The binder covers a largely helical face of the Hpt domain protein from Lysobacter, where hydrophobic side chains lie among charged and polar ones. All structures and binding effects here are computational predictions, with no experimental measurement behind them.

Target sequence: MTIHFPELAKLLENDQNKLQRVVWEFYRSSIKDLRRLEQAAAANEWQSVQRLAQRIQIGCLQLGEHDAANAAAGLAHSSAEFFADAYRQSLPQIVQTLDRAEEFVARGIAERNLPPDSAGVDITRH

Starting binder, a 66-residue minibinder: MDISDEELAEILKEIFLIVMYGNPDYLAKMRKQAAELAEQTGESEEEALERLEDEQAKQAAANWAD

Folding the sequences together gives this model.
């Protein structure tokens, strides 16, 4: 039996409705933040990169995803000189957490036999 | 809908506070900021920390609305 986000599930007292909602909101927000972070880096807006990485870090911490949170923290300390290396080093852990969130949300939707949340949502890995 | 947006925001604030107190590095950062704020405003460090906790929890919940 695979338990996604066991620390979060414990905090929510195994309330599956709350768990599904929180993980869905994490996924939606973090995908948007990561895209905006990449755009900010391309525009040399390093305060925005730092802010967006910190937002992703906090979300990962709330889910109990410590490896992804550490990766996001490393990205928050990057600069124009070090961003490419920091991004390459950090992205795999962040994406792995996003993939788990996507899988968890998709499983929950299928289990409840409910329509997808939004017809316009693009759930892609890059 | 089982959970309203308002209930979700309260859940996210509570999770943030639990995570903050369970992370020594984050807590130390918050206490340092509180000490600096207290020195500027004349309030106690505990009063400043409470305000910062409320502000950060609110921001953490708001991040997901944007």
């Amino acid at each position: 039996m695979t338990i996604h986000f066991p620390e979060l599930a414990k905090l929510l007292e195994n309330d599956q409705n709350k768990l599904q909602r929180v993980v869905w909101e994490f996924y939606r927000s973090s995908i948007k933040d990561l895209r905006r972070l990449e755009q900010a880096a391309a525009a040399n807006e390093w305060q925005s990169v730092q802010r967006l990485a910190q937002r992703i870090q906090i979300g990962c911490l709330q889910l109990g995803e410590h490896d992804a949170a550490n990766a996001a923290a490393g990205l928050a300390h990057s600069s124009a000189e070090f961003f490419a290396d920091a991004y390459r080093q950090s992205l795999p852990q962040i994406v792995q957490t996003l993939d788990r969130a996507e899988e968890f949300v998709a499983r929950g939707i299928a289990e409840r036999n409910l329509p997808p949340d939004s017809a316009g949502v693009d759930i892609t890995r890059h | 809908m089982d959970i309203s947006d308002e209930e979700l925001a309260e859940i996210l604030k509570e999770i943030f506070l639990i995570v903050m107190y369970g992370n020594p590095d984050y807590l130390a950062k918050m206490r340092k900021q509180a000490a600096e704020l207290a020195e500027q405003t004349g309030e106690s460090e505990e009063e400043a920390l409470e305000r910062l906790e409320d502000e950060q929890a609110k921001q953490a919940a708001a991040n997901w609305a944007d």

Each candidate is compared with the parent, the best design so far. Edits always refer to the binder.

## Candidate 1: W64F

Q: Binder W64, in helix 3, packs against target V22, E25, F26 and Q62, with a backbone hydrogen bond to R28. Does W64F retain less predicted affinity than the parent?

A: No, it holds more, and becomes the parent. F64 keeps only target E25 and F26. The smaller ring may seat more comfortably, though the contacts alone do not explain the gain.

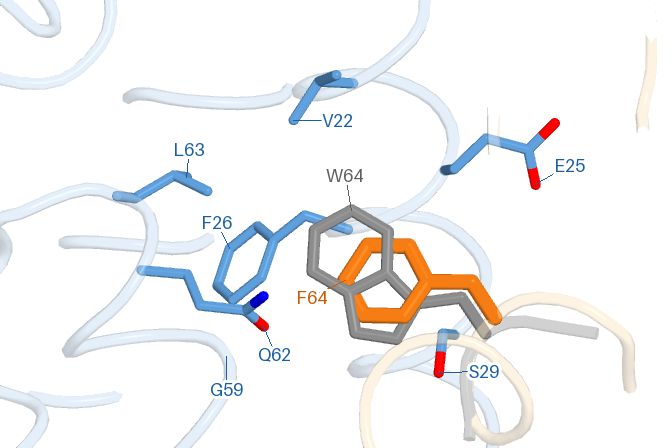
W64F near target V22, E25, F26 and Q62, with the old side chain gray, the new one orange and target residues blue. Only one of the repeated predictions is pictured each time, with dashes for its possible hydrogen bonds; the text counts only contacts that most of the models share.

## Candidate 2: N23Q and Q59M

Q: Binder loop residue N23 grazes target L61, and Q59 in helix 3 grazes target R55. What's the predicted binding verdict on N23Q with Q59M?

A: Indifferent: no real change, so the parent stays. Q23 still brushes target L61, while M59 makes no lasting contact. Such marginal contacts probably contribute little.

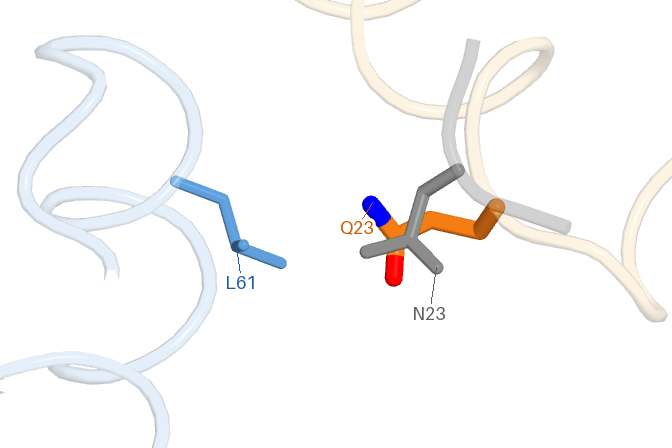
N23Q beside target L61.

## Candidate 3: I18V

Q: Binder I18, in helix 1, rests on target L11. After I18V, is the binder predicted to bind more or less avidly?

A: Apparently neither, and the parent stays. Valine still reaches target L11, suggesting that isoleucine's extra carbon is dispensable.

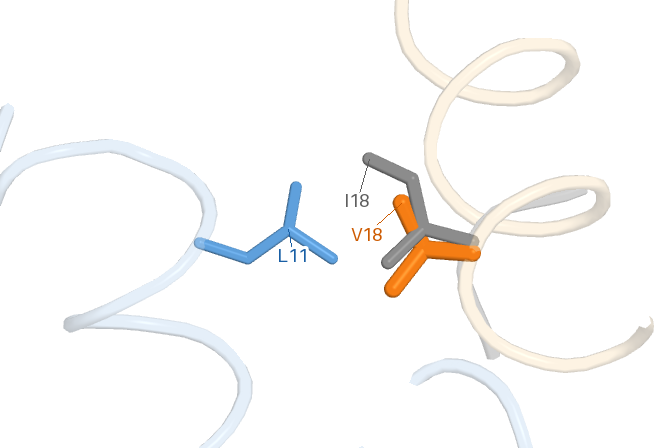
I18V beside target L11.

## Candidate 4: L12Y and D66K

Q: Binder L12, in helix 1, packs against target V22 and makes a backbone hydrogen bond with Q62. The binder's terminal D66 makes one with target K32. What's the verdict on L12Y with D66K?

A: Unfavorable, with far weaker predicted binding; both are dropped. The binder cannot be placed reliably. Tyrosine may crowd the interface, or lysine may repel target K32.

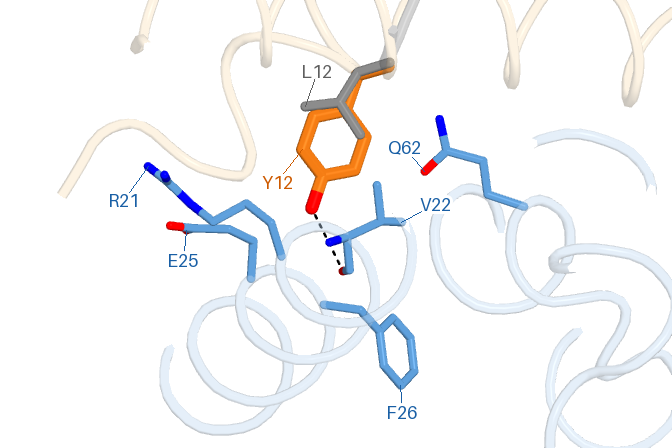
L12Y among target R21, V22, E25, F26 and Q62.

## Candidate 5: K29N

Q: Binder K29, in helix 2, has no stable contact with the target. Does K29N impair predicted binding?

A: No; binding is left intact, and the parent stays. Asparagine also stays clear of the target, which probably explains why the lost charge matters little.

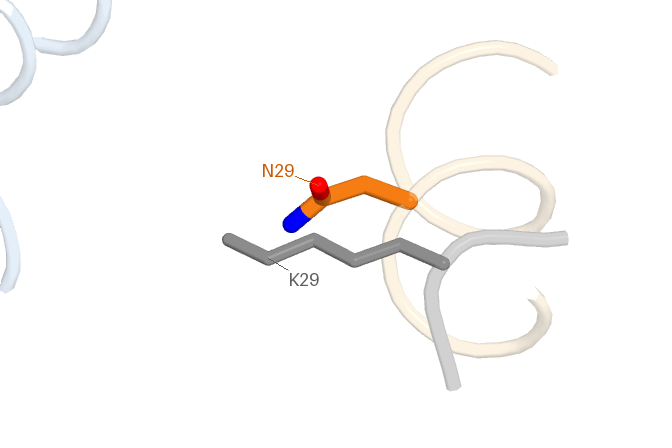
K29N, with no target residue close enough to draw.

## Candidate 6: L12I and V19Y

Q: In binder helix 1, L12 meets target V22 and Q62, and V19 rests on target L61. Does the L12I, V19Y variant retain less predicted affinity?

A: Yes, far less, and it is discarded. No dependable binding arrangement emerges. Isoleucine branches closer to the backbone than leucine, and tyrosine adds a rigid ring; either could disrupt the fit.

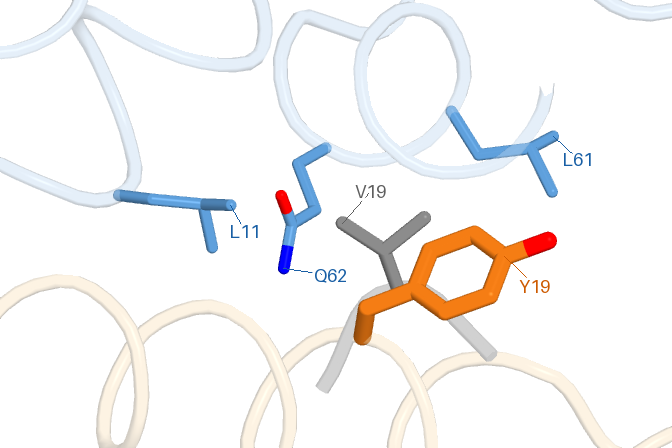
V19Y near target L11, L61 and Q62.

## Candidate 7: M20Y and N63F

Q: Binder M20, in helix 1, makes no persistent target contact. N63, in helix 3, packs against and hydrogen-bonds to target R55, with a backbone hydrogen bond to S29. What's the binding verdict on M20Y with N63F?

A: Unfavorable: weaker predicted binding, so neither is kept. Y20 stays off the target. F63 packs against target R55 and makes a backbone hydrogen bond there, but loses asparagine's original bonds. That loss may matter, though M20Y could share responsibility.

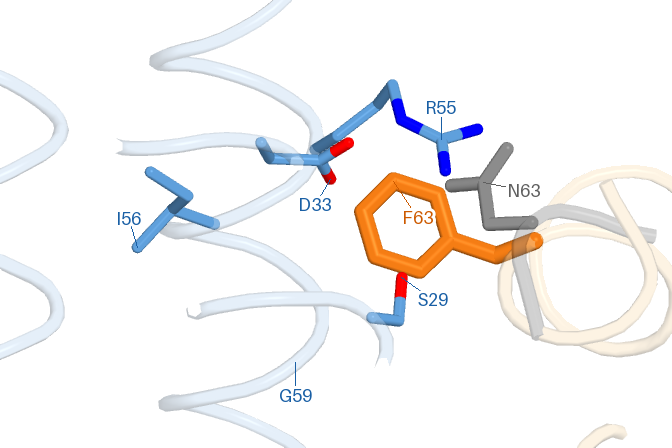
N63F near target S29, D33 and R55.

## Candidate 8: V19M and D25N

Q: Binder V19 touches target L61, while D25, in helix 2, has no regular partner on the target. After V19M with D25N, is binding predicted to be more or less avid?

A: Far more avid, it seems, and this becomes the parent. M19 reaches target E7, L8, L61, Q62 and G64, and N25 meets target N70. Binder I15 gains target L11, and binder F16 and N23 pack against target L61, although binder N63 loses its bond to target S29. Flexible methionine plausibly fills space that valine leaves empty, but removing aspartate's charge may also help.

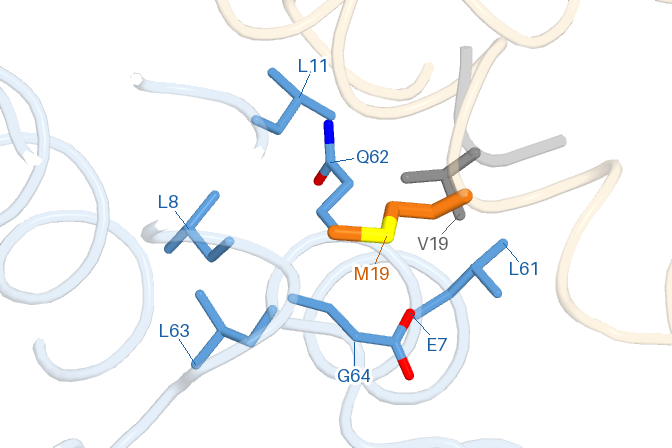
V19M among target E7, L8, L61, Q62 and G64.

## Candidate 9: I18L and N23D

Q: Binder I18 rests on target L11. N23 now packs against target L61 and H66 and hydrogen-bonds to H66 and N70. What's the verdict on I18L with N23D?

A: Unfavorable, with much weaker predicted binding; the parent stays. L18 keeps target L11, but D23 loses the bond to target N70. Binder N25 also loses that residue, and binder F64 loses target G59. Aspartate lacks asparagine's hydrogen-bond donor, a possible cause, though leucine's shape could contribute.

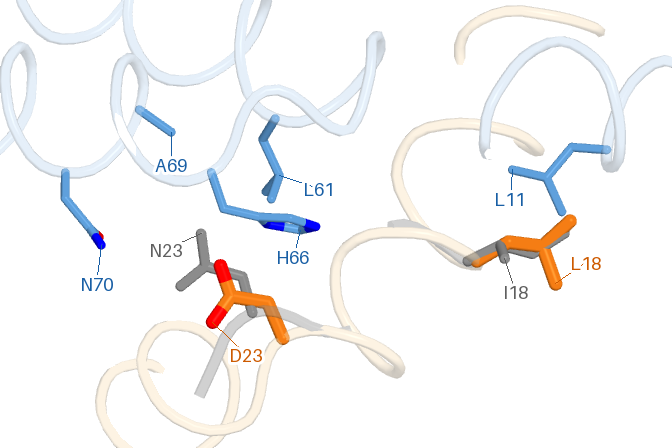
N23D and I18L near target L11, L61, H66 and N70.

## Candidate 10: M1S and I18V

Q: Binder M1, at the N-terminus, has no consistent target contact, and I18 rests on target L11. Does M1S with I18V impair predicted binding?

A: No, it improves binding, and becomes the parent. S1 skims target N17, V18 keeps target L11, and binder F64 loses target G59. These contacts hardly explain the gain. I18V alone was neutral on an earlier parent, which leaves the credit uncertain here.

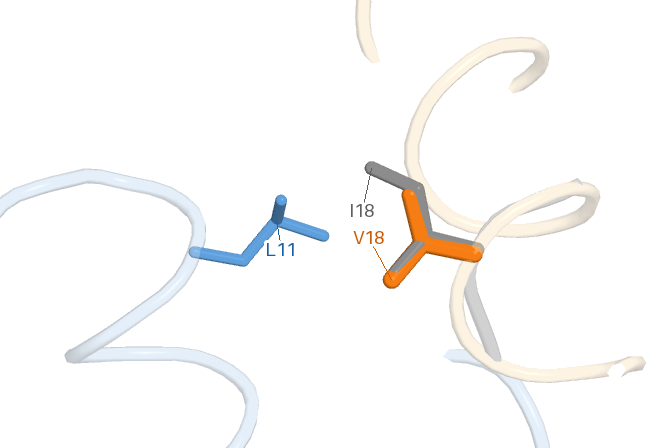
I18V next to target L11.

## Candidate 11: M19Q and N63E

Q: Binder M19 spans target E7, L8, L61, Q62 and G64, while N63 packs against and hydrogen-bonds to target R55. Does the M19Q, N63E variant retain less predicted affinity?

A: Yes, much less, and both edits are dropped. Q19 touches target L11, L61 and Q62 and bonds to the Q62 backbone, but gives up E7, L8 and G64. E63 still touches target R55, without hydrogen bonds. Binder I15 loses target L11, and binder D66 its bond to target K32. Poorer hydrophobic packing and lost hydrogen bonds may both count.

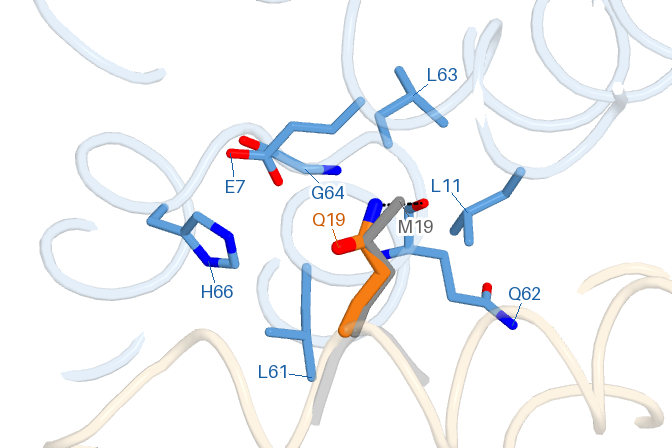
M19Q near target E7, L11, L61, Q62 and G64.

## Candidate 12: D5N and I11L

Q: In binder helix 1, D5 forms a salt bridge with target R21, and I11 lies against target K18. What's the predicted binding verdict on D5N with I11L?

A: Indifferent: no real change, and the parent stays. N5 hydrogen-bonds to target R21, while binder L11 keeps target K18 and adds target L12. Both replacements seem adequate substitutes.

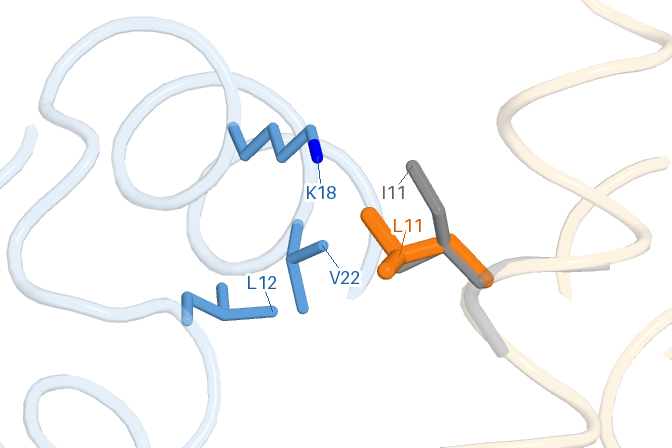
I11L near target L12, K18 and V22.

## Candidate 13: I11L and A65L

Q: Binder I11 lies against target K18; A65, in helix 3, has no lasting target contact. After I11L with A65L, is predicted binding more or less avid?

A: Apparently neither, so neither edit is kept. Binder L11 again adds target L12, while L65 finds no partner. Binder F64 regains target G59, but binder D66 loses its bond to target K32. These shifts may be minor or may cancel.

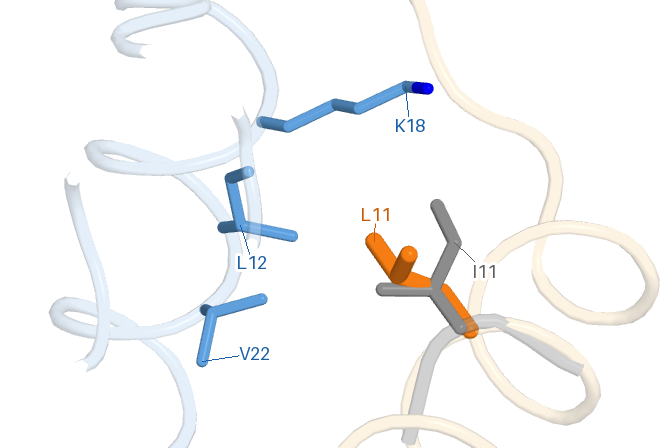
I11L beside target L12, K18 and V22.

## Candidate 14: D5N

Q: Binder D5 pairs its charge with target R21. What's the verdict on D5N alone?

A: Neutral. Predicted binding is unchanged, and the parent stays. N5 hydrogen-bonds to target R21, and binder Y26 picks up target I58. A neutral polar partner seems sufficient for this arginine.

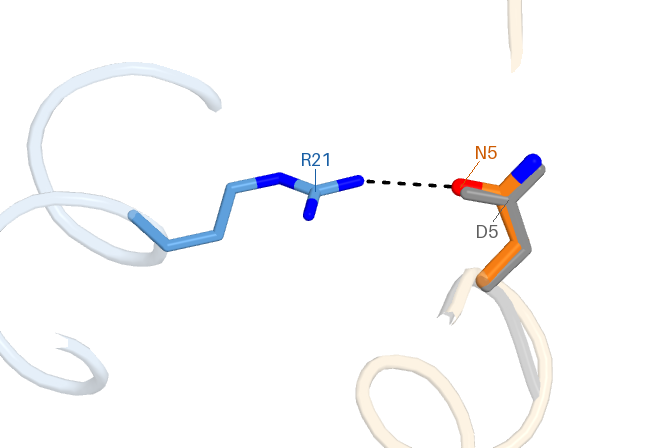
D5N beside target R21.

## Candidate 15: F16Y and F64L

Q: Binder F16, in helix 1, packs against target L61 and Q62. F64 covers target E25, F26 and S29, with a backbone hydrogen bond to R28. Does F16Y with F64L impair predicted binding?

A: Yes, severely, and both are dropped. Y16 adds target I58, but L64 keeps only F26 and the R28 bond. Binder N63 regains its bond to target S29, while binder N25 loses target N70. Leucine may cover too little surface, or tyrosine's hydroxyl may be costly to bury.

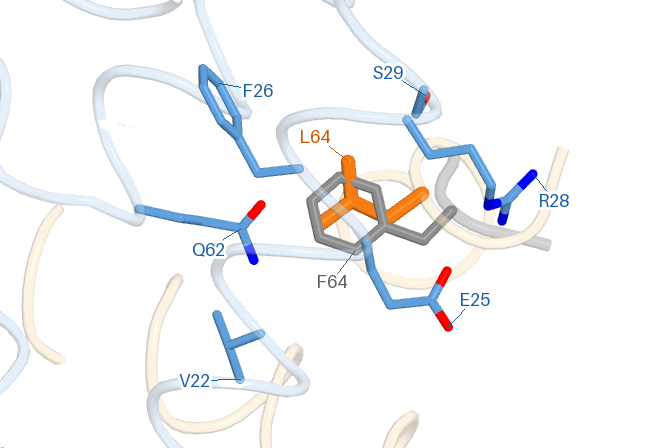
F64L near target E25, F26, R28 and S29.

## Candidate 16: I15H

Q: Binder I15, in helix 1, nestles among target L8, L11, L12, V22 and Q62. Does I15H retain less predicted affinity?

A: Yes, far less, and the parent stays. The complex can no longer be modelled with confidence. A polar ring probably suits this mostly hydrophobic pocket poorly.

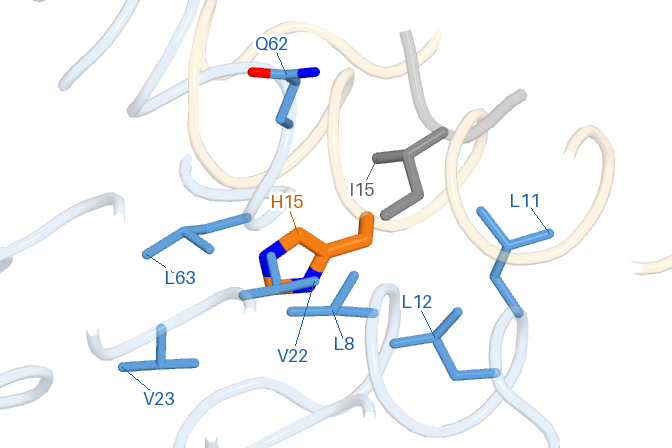
I15H laid onto the earlier design's pose, among target L8, L11, L12, V22 and Q62.

## What this target wants

The best design is candidate 10, carrying M1S, I18V, V19M, D25N and W64F. It has a confidently modelled interface and is predicted to bind far better than the start.

Final binder: SDISDEELAEILKEIFLVMMYGNPNYLAKMRKQAAELAEQTGESEEEALERLEDEQAKQAAANFAD

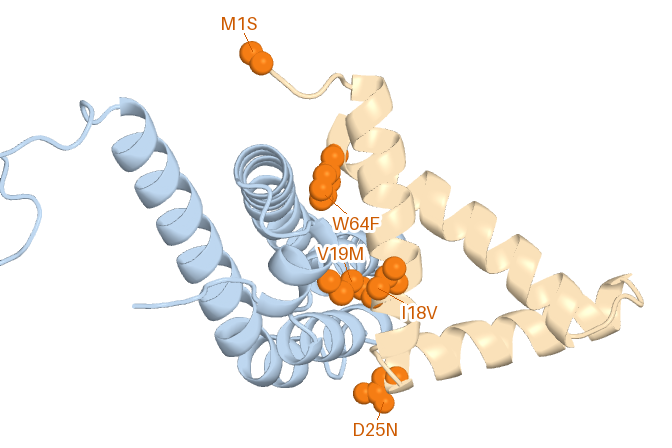
The final complex, with the target pale blue, the binder pale orange and side chains that differ from the start as orange spheres.

The predictions favor a hydrophobic face on binder helix 1: leucine at 12 against target V22, isoleucine at 15 among the target's leucines, phenylalanine at 16 on target L61, and methionine at 19 reaching toward target L8. Valine suffices at binder position 18. In helix 3, they favor phenylalanine over tryptophan at 64, against target E25 and F26.

Around this core, the favored design uses asparagines: binder N23 bonds to target H66 and N70, binder N25 touches target N70, and binder N63 bonds to target R55. Binder position 5 accepts aspartate or asparagine, and position 11 isoleucine or leucine.

The clearest thing to avoid is histidine at binder position 15. The predictions also disfavor variants with tyrosine at 12, 16 or 19, isoleucine at 12, glutamine at 19, aspartate at 23, phenylalanine or glutamate at 63, or leucine at 64, although each comes paired with another edit that may share the cost.